The target was a bacterial plasmid stabilization system protein: MKEIIFHPLAQQELDDAIGYYKTQDKAIALEFLNTVESSTNLLTRYPELGLKFRGSVRRLVISKFPYSLLYRLLDGEQIYILAIAHHKQKPNYWRKRK

The starting binder was an antibody Fv: VH: QITLKESGPTLVKPTQTLTLTCTFSGFQLITGYSYISWIRQPPGKALEWLALIYYDDKKRNNPSLKSRLTVTKDTSKNQVVLTMTNMDPVDTATYYCARAFDKFDFFYWGQGTLVTVSS VL: DIQMTQSPSSLSTSVGDRVTITCRASQGISNKLAWYQQKPGKAPKLLIYEASKLQSGVASRFSGSGSGTDFTFTISSLQPEDVATYFCQQSYSNPATFGQGTKLEIK

Predicted complex (target, then binder):
Amino acid sequence: MKEIIFHPLAQQELDDAIGYYKTQDKAIALEFLNTVESSTNLLTRYPELGLKFRGSVRRLVISKFPYSLLYRLLDGEQIYILAIAHHKQKPNYWRKRK
Amino acid sequence: QITLKESGPTLVKPTQTLTLTCTFSGFQLITGYSYISWIRQPPGKALEWLALIYYDDKKRNNPSLKSRLTVTKDTSKNQVVLTMTNMDPVDTATYYCARAFDKFDFFYWGQGTLVTVSS
Amino acid sequence: DIQMTQSPSSLSTSVGDRVTITCRASQGISNKLAWYQQKPGKAPKLLIYEASKLQSGVASRFSGSGSGTDFTFTISSLQPEDVATYFCQQSYSNPATFGQGTKLEIK
Repeated sequence: MKEIIFHPLAQQELDDAIGYYKTQDKAIALEFLNTVESSTNLLTRYPELGLKFRGSVRRLVISKFPYSLLYRLLDGEQIYILAIAHHKQKPNYWRKRK
Repeated sequence: QITLKESGPTLVKPTQTLTLTCTFSGFQLITGYSYISWIRQPPGKALEWLALIYYDDKKRNNPSLKSRLTVTKDTSKNQVVLTMTNMDPVDTATYYCARAFDKFDFFYWGQGTLVTVSS
Repeated sequence: DIQMTQSPSSLSTSVGDRVTITCRASQGISNKLAWYQQKPGKAPKLLIYEASKLQSGVASRFSGSGSGTDFTFTISSLQPEDVATYFCQQSYSNPATFGQGTKLEIK
């Protein structure tokens, strides 16, 4: 299984989204987290599941929620999550993330 | 399909060290909102929370048992390991691992494993 | 540690009856109270979180109420499959603590 690594800003986006949904209902927040985790687990088995998006970055849409995983495949069987991007974010807002 | 399963010895002699493994699937530990806890239930008694571990290896132990408990994880294997030293017959219990969300709400539980401590 | 005192310790009643179980915390815990169902040989199942919120997939006959120190769990119409032990648990502070349980049986 490939290892999942989060960019610090992607980690912050994950935590911010969970916090947002938690203000509505803790169960919705848990469903969001479970969906993100299910998606990252799929990537450990199928690293190329996300469509090519820009350069080496791939995009996988998260079901039921208006977010996508933006990620890169690294040497050593690692999957680097650059962003958990809300679909209403400005295009390319993540482009400086390394 | 989120699952957790406890494994390890079912019989331990007094003074021995217990090592239990929680193997989980269907999720990974990726945020501070979720963690794995160990919880035990002596026969006929209330559940007792033992320890927890987060994705970043932050840990907490029940203060009444903290010197006896070590919790670790292996992210590559989706495993959390509980070690409990100096076992005594009063430690006979069913041991569960559970996934918590936001503080202490335990939404997912393993089926539990009974550990008997006797000579 | 926050002590959780649950009553009654056991209850025997008939199918269709309303069941009420209470839980008292030794200090205020806001609404941070969960209720679990545990059948013999099985792990606890979360029914209610935050005192009154029903977990997904849980039957609507189960409900919870209360805040502060006094909490109530209700089954509006008991069904045969509800035979189990029911526990409260405070989710307010470390360490998490559980009530002793209420064993529910059918006459």

The site lay mostly on the target's helices. Heavy-chain CDR-H1 covered target F6, L14, D15 and I18, while CDR-H3 reached from target K22 and K26 across L30 and L33 to E37. The light chain met target D25 and K26. Numbering is sequential along each chain, rather than by an antibody scheme. Every structure and effect here was computed, and nothing was measured in a laboratory.

## Mutant 1: heavy-chain Y35G+Y54E

These replacements removed tyrosines from CDR-H1 and CDR-H2, neither in steady contact with the target. With both in the sequence, predicted affinity was essentially unchanged, and the starting design was kept. The new residues made no steady contact either, which probably explains why such drastic changes were tolerated.

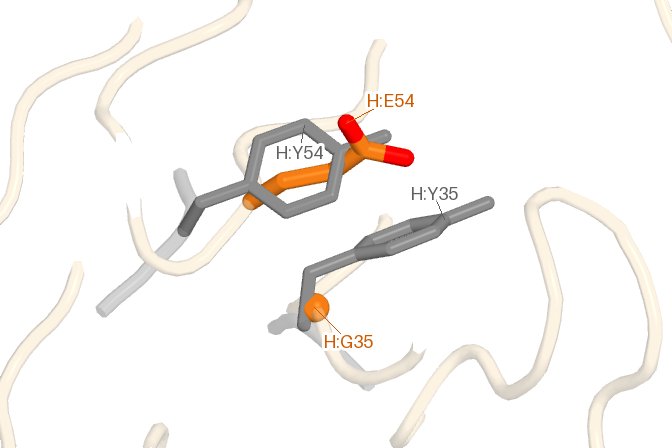
Heavy-chain Y35G+Y54E, with old side chains gray and new ones orange; target residues, blue in close-ups, are too distant to appear. Only one of the repeated predictions is pictured each time, with dashes for its possible hydrogen bonds; only those that persist from model to model count as bonds in the text.

## Mutant 2: heavy-chain T31S

Heavy-chain T31, in CDR-H1, hydrogen-bonded to target D15 and rested against I18 and L33. The binder carrying T31S was predicted to roughly match the starting design, which stayed. Serine kept the bond and the contact with target L33 but lost I18, suggesting that threonine's methyl group was dispensable.

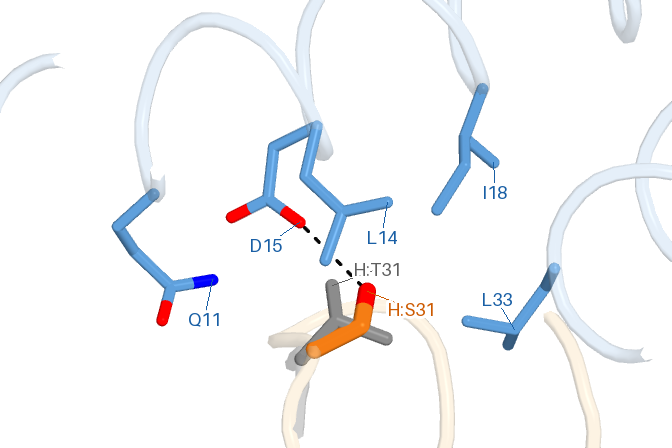
Heavy-chain T31S with target D15, I18 and L33.

## Mutant 3: heavy-chain Q28F

Heavy-chain Q28, in CDR-H1, only grazed target I4, E37, T40 and T44. When Q28F was introduced, the modelled complex was tighter, making this the best design so far. The ring settled against target I4, E37, T40 and N41, while heavy-chain F27 eased away from target E37. A rigid ring may have covered this patch between strand and helix better than flexible glutamine in this design.

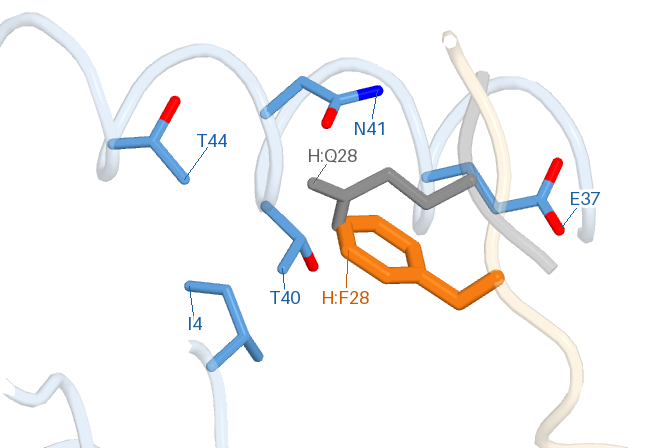
Heavy-chain Q28F with target I4, E37, T40 and N41.

## Mutant 4: heavy-chain F27A+F28W

Heavy-chain F27 brushed target E37 and N41, beside the patch covered by heavy-chain F28. The F27A+F28W mutant had far lower predicted affinity than the best design so far. Tryptophan made no steady contact, and heavy-chain L29 replaced I30 against target F6 and L14. The loop apparently rearranged, though neither replacement could be blamed alone.

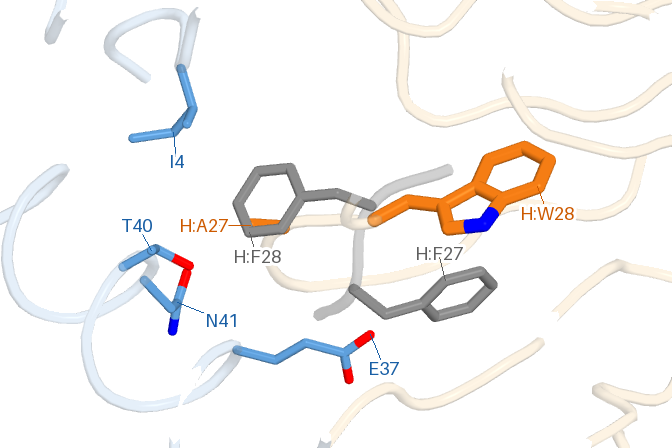
Heavy-chain F27A+F28W with target I4, E37, T40 and N41.

## Mutant 5: heavy-chain T31Q

Heavy-chain T31 now sat among target L14, I18 and L33, hydrogen-bonded to D15. Once T31Q was in the sequence, computed affinity fell sharply. Glutamine lay against target F6 instead, heavy-chain Y33 took over the bond to target D15, and heavy-chain F28 lost most of its packing. The longer side chain probably did not fit, displacing the loop.

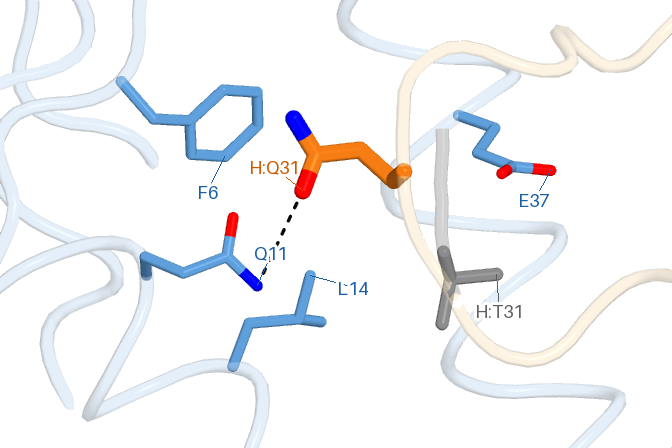
Heavy-chain T31Q with target F6, Q11, L14 and E37, the old binder overlaid on the new pose.

## Mutant 6: heavy-chain R99A

Heavy-chain R99, in CDR-H3, formed a salt bridge with target E37. The binder carrying R99A was predicted to bind far more weakly than the best design so far. Alanine, short and uncharged, made no steady contact. No other contacts changed, so the missing charge pair was the likely cause.

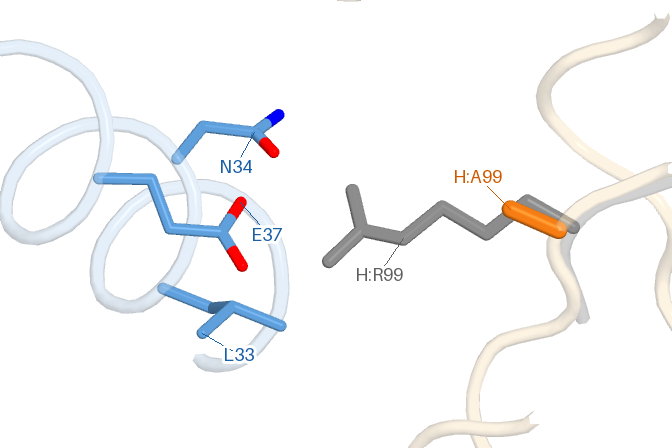
Heavy-chain R99A with target L33, N34 and E37.

## Mutant 7: heavy-chain F27Y

This replacement added a hydroxyl to a ring that lightly touched target E37 and N41. When it was introduced, the modelled complex was much weaker. Tyrosine lay against target I4 and F6, its backbone bonded to N41. Heavy-chain L29 gained contacts as F28 lost them, suggesting that position 27 helped set the loop's shape.

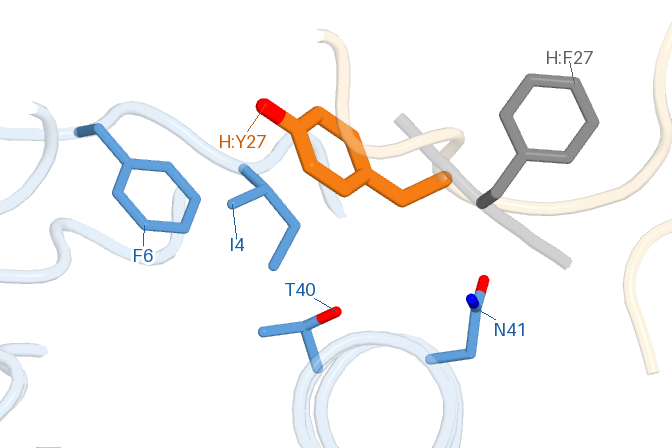
Heavy-chain F27Y with target I4, F6, T40 and N41, the old binder overlaid on the new pose.

## Mutant 8: heavy-chain F28H + light-chain K53H

Heavy-chain F28 covered target I4, E37, T40 and N41, and light-chain K53, in CDR-L2, formed a salt bridge with target D25. The double mutant's predicted affinity was lower than that of the best design so far. Heavy-chain H28 traded the packing for a hydrogen bond to target N41, and light-chain H53, probably mostly uncharged, lost the bridge. Either loss could have contributed.

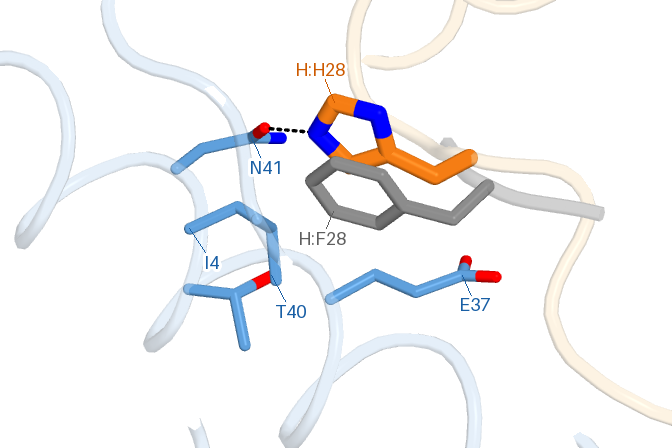
Heavy-chain F28H with target I4, E37, T40 and N41.

## Mutant 9: heavy-chain Y55N+F101M

Heavy-chain Y55, in CDR-H2, skimmed target Q11 and D15, while heavy-chain F101, in CDR-H3, nestled among target I18, K26, A29, L30 and L33. With both replacements in place, predicted affinity dropped. Asparagine made no steady contact, and methionine missed target I18 and L33. A broad ring plausibly filled this hydrophobic surface better, but the two effects were not separated.

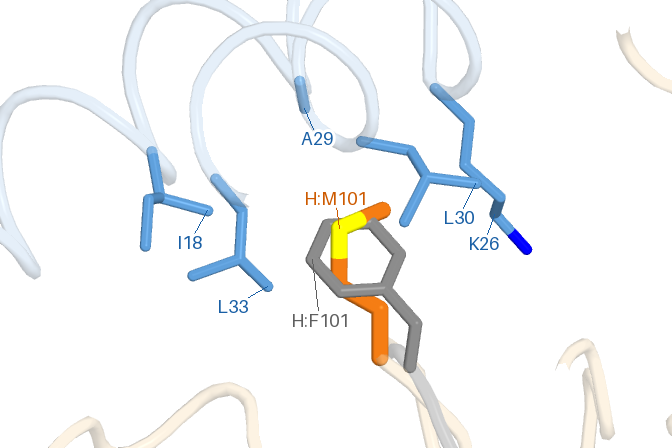
Heavy-chain F101M with target I18, K26, A29, L30 and L33.

## Mutant 10: light-chain Y49V+E50A

Light-chain Y49, in the framework, leaned on target K26, which also paired with light-chain E50 of CDR-L2. The binder carrying Y49V+E50A was expected to bind about as well as the best design so far, and was not kept. Both contacts vanished, so they seemed to contribute little, perhaps because heavy-chain D105 also offered that lysine a negative charge.

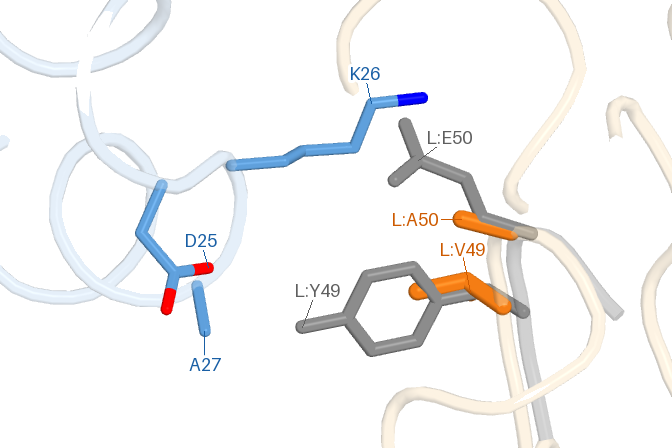
Light-chain Y49V+E50A with target D25, K26 and A27.

## Mutant 11: heavy-chain T31S+S34V

Heavy-chain T31 bonded to target D15 amid L14, I18 and L33, and heavy-chain S34 just reached target L33. When T31S+S34V was introduced, the modelled complex tightened, and both joined Q28F in the best design so far. Serine kept the bond but shed the packing, valine still only grazed target L33, and heavy-chain Y55 gained packing and a hydrogen bond with target Q11. T31S alone had been neutral in the starting design, so valine, or the combination, may have adjusted how the loop sat.

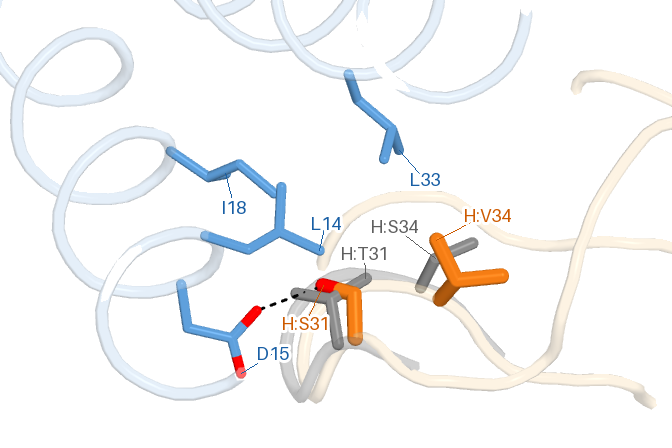
Heavy-chain T31S+S34V with target L14, D15, I18 and L33.

## Mutant 12: heavy-chain F28Q + light-chain K53S

Heavy-chain F28 now touched target I4, T40 and N41, and light-chain K53 still paired with target D25. This mutant's predicted affinity was similar to that of the best design so far, which was retained. Glutamine held only target I4, and serine lost the salt bridge. The contacts did not explain this tolerance; the ring's earlier advantage may have depended on the surrounding loop.

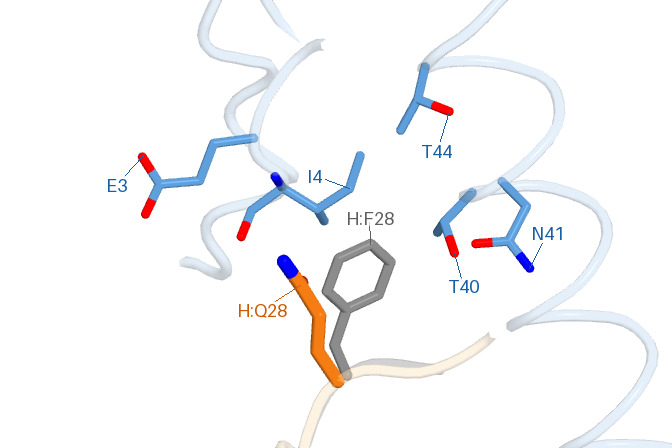
Heavy-chain F28Q with target I4, T40, N41 and T44.

## Mutant 13: heavy-chain Y33F

Heavy-chain Y33, in CDR-H1, lay along target D15, I18, G19 and K22. Once Y33F was in the sequence, computed affinity was about the same, and tyrosine stayed. Phenylalanine made the same contacts, implying that the ring mattered more than its hydroxyl. Glycine in a helix can leave room for such a flat group.

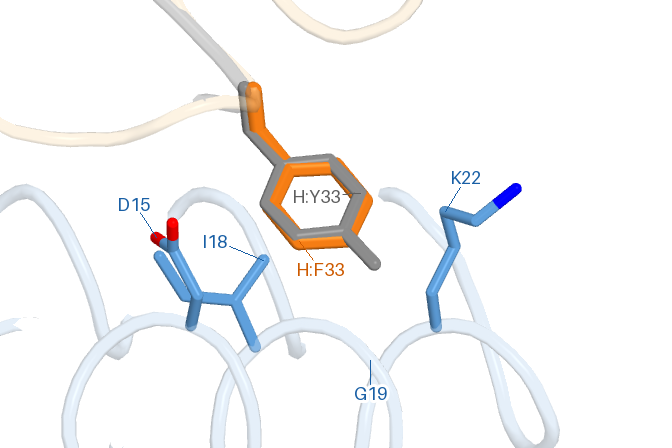
Heavy-chain Y33F with target D15, I18, G19 and K22.

## Mutant 14: heavy-chain S31E

Heavy-chain S31 hydrogen-bonded to target D15. The binder carrying S31E fell far short of the best design so far in predicted binding. Glutamate found no steady partner, and the backbone bonds from heavy-chain I30 and G32 to target Q11 and D15 disappeared. Its negative charge probably repelled the aspartate, while its length may have crowded the site, as suspected for glutamine.

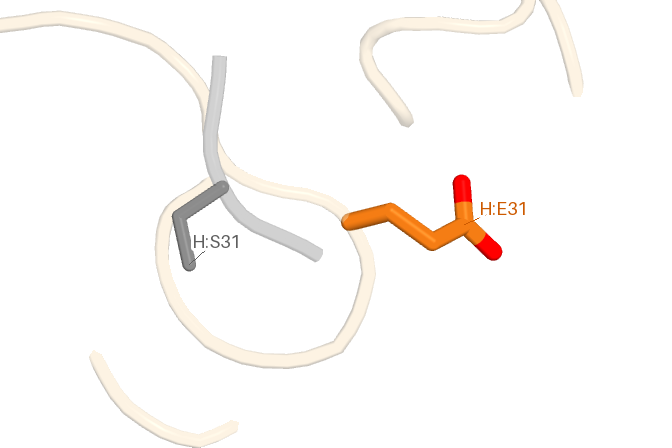
Heavy-chain S31E, the old binder overlaid on the new pose, with no target residue near enough to draw.

## Mutant 15: heavy-chain Y54R

Heavy-chain Y54, in CDR-H2, had no lasting contact with the target. When Y54R was introduced, the complex was predicted to be tighter, and this became the best design so far. Arginine made no steady contact either, and some packing was lost elsewhere, so the contacts did not explain the gain. An indirect effect on loop shape or electrostatics was possible, although glutamate here had been tolerated alongside heavy-chain Y35G.

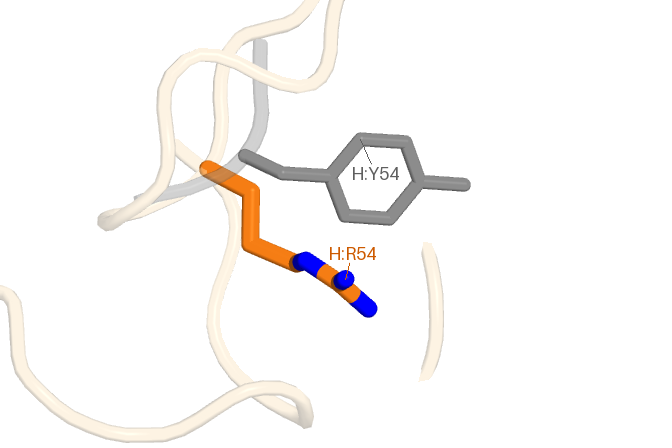
Heavy-chain Y54R, with no target residue near enough to draw.

## Mutant 16: heavy-chain Y33W

Heavy-chain Y33 still rested on target D15, I18, G19 and K22. The Y33W mutant had predicted affinity similar to that of the best design so far and was not adopted. Tryptophan preserved those contacts and added a hydrogen bond to the backbone of target D15. That bond may merely have replaced one to water.

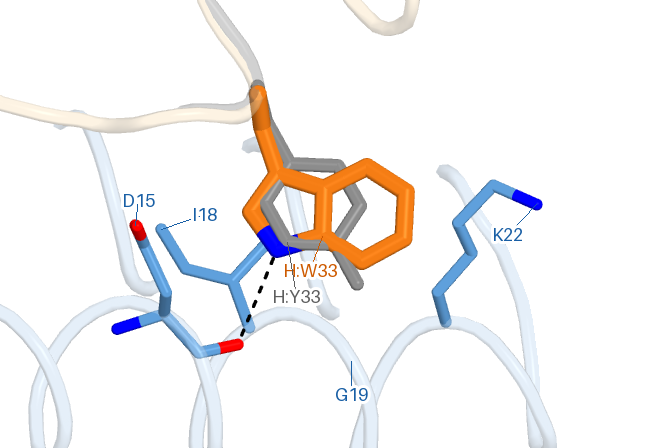
Heavy-chain Y33W with target D15, I18, G19 and K22.

## Mutant 17: heavy-chain F28W+R99W

Heavy-chain F28 now lay against target I4 and T44, and heavy-chain R99 paired with target E37. With both tryptophans in the sequence, predicted affinity was lower. Heavy-chain W28 kept the packing and added hydrogen bonds to target T40 and N41, while heavy-chain W99 exchanged the salt bridge for contact with target L30 and L33. Losing the bridge was a plausible cause, given R99A, but neither tryptophan was tested alone.

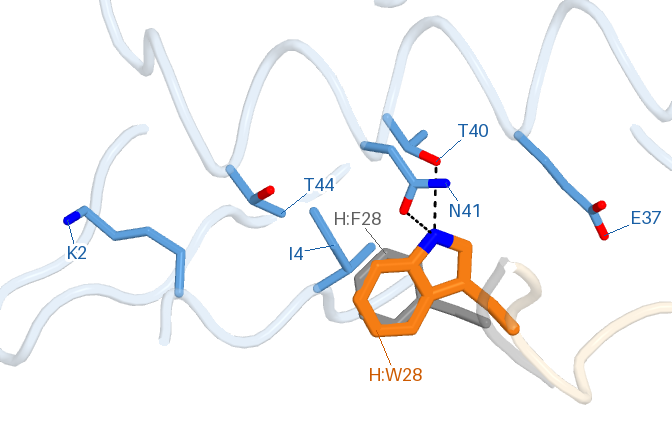
Heavy-chain F28W with target I4, T40, N41 and T44.

## The resulting design

Mutant 15 was the best overall, carrying heavy-chain Q28F+T31S+S34V+Y54R. It had a confidently modelled interface and was predicted to bind far better than the starting design.

Its sequence was: VH: QITLKESGPTLVKPTQTLTLTCTFSGFFLISGYVYISWIRQPPGKALEWLALIRYDDKKRNNPSLKSRLTVTKDTSKNQVVLTMTNMDPVDTATYYCARAFDKFDFFYWGQGTLVTVSS VL: DIQMTQSPSSLSTSVGDRVTITCRASQGISNKLAWYQQKPGKAPKLLIYEASKLQSGVASRFSGSGSGTDFTFTISSLQPEDVATYFCQQSYSNPATFGQGTKLEIK

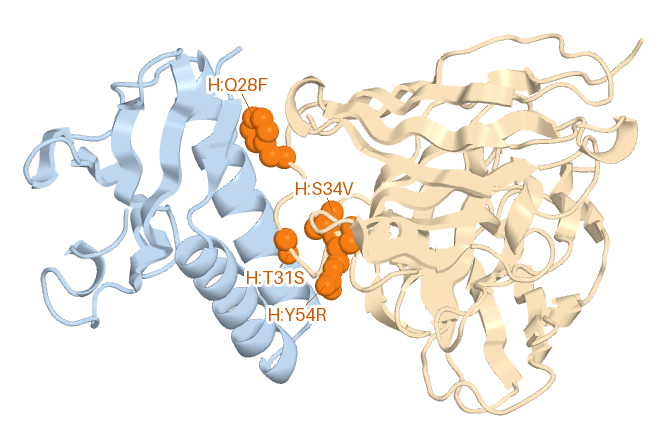
The whole final complex, with the target pale blue, the binder pale orange and side chains that differ from the start as orange spheres.

## What the predictions favored

The predictions favored an interface carried by CDR-H1 and CDR-H3. The clearest preferences were a small hydroxyl side chain at heavy-chain 31, facing target D15, and arginine at heavy-chain 99, facing target E37. Phenylalanine suited heavy-chain 27 and, less certainly, heavy-chain 101, over target I18, L30 and L33. It also helped at heavy-chain 28, though seemingly not in every background. Tyrosine, phenylalanine and tryptophan all served at heavy-chain 33. Heavy-chain R54, and V34 together with S31, improved predicted binding without new contacts of their own, while the light-chain contacts tested appeared dispensable.

The predictions argued against long or acidic side chains at heavy-chain 31, giving up the salt bridge to target E37, and replacements that rearranged CDR-H1, even one as small as an added hydroxyl at heavy-chain 27.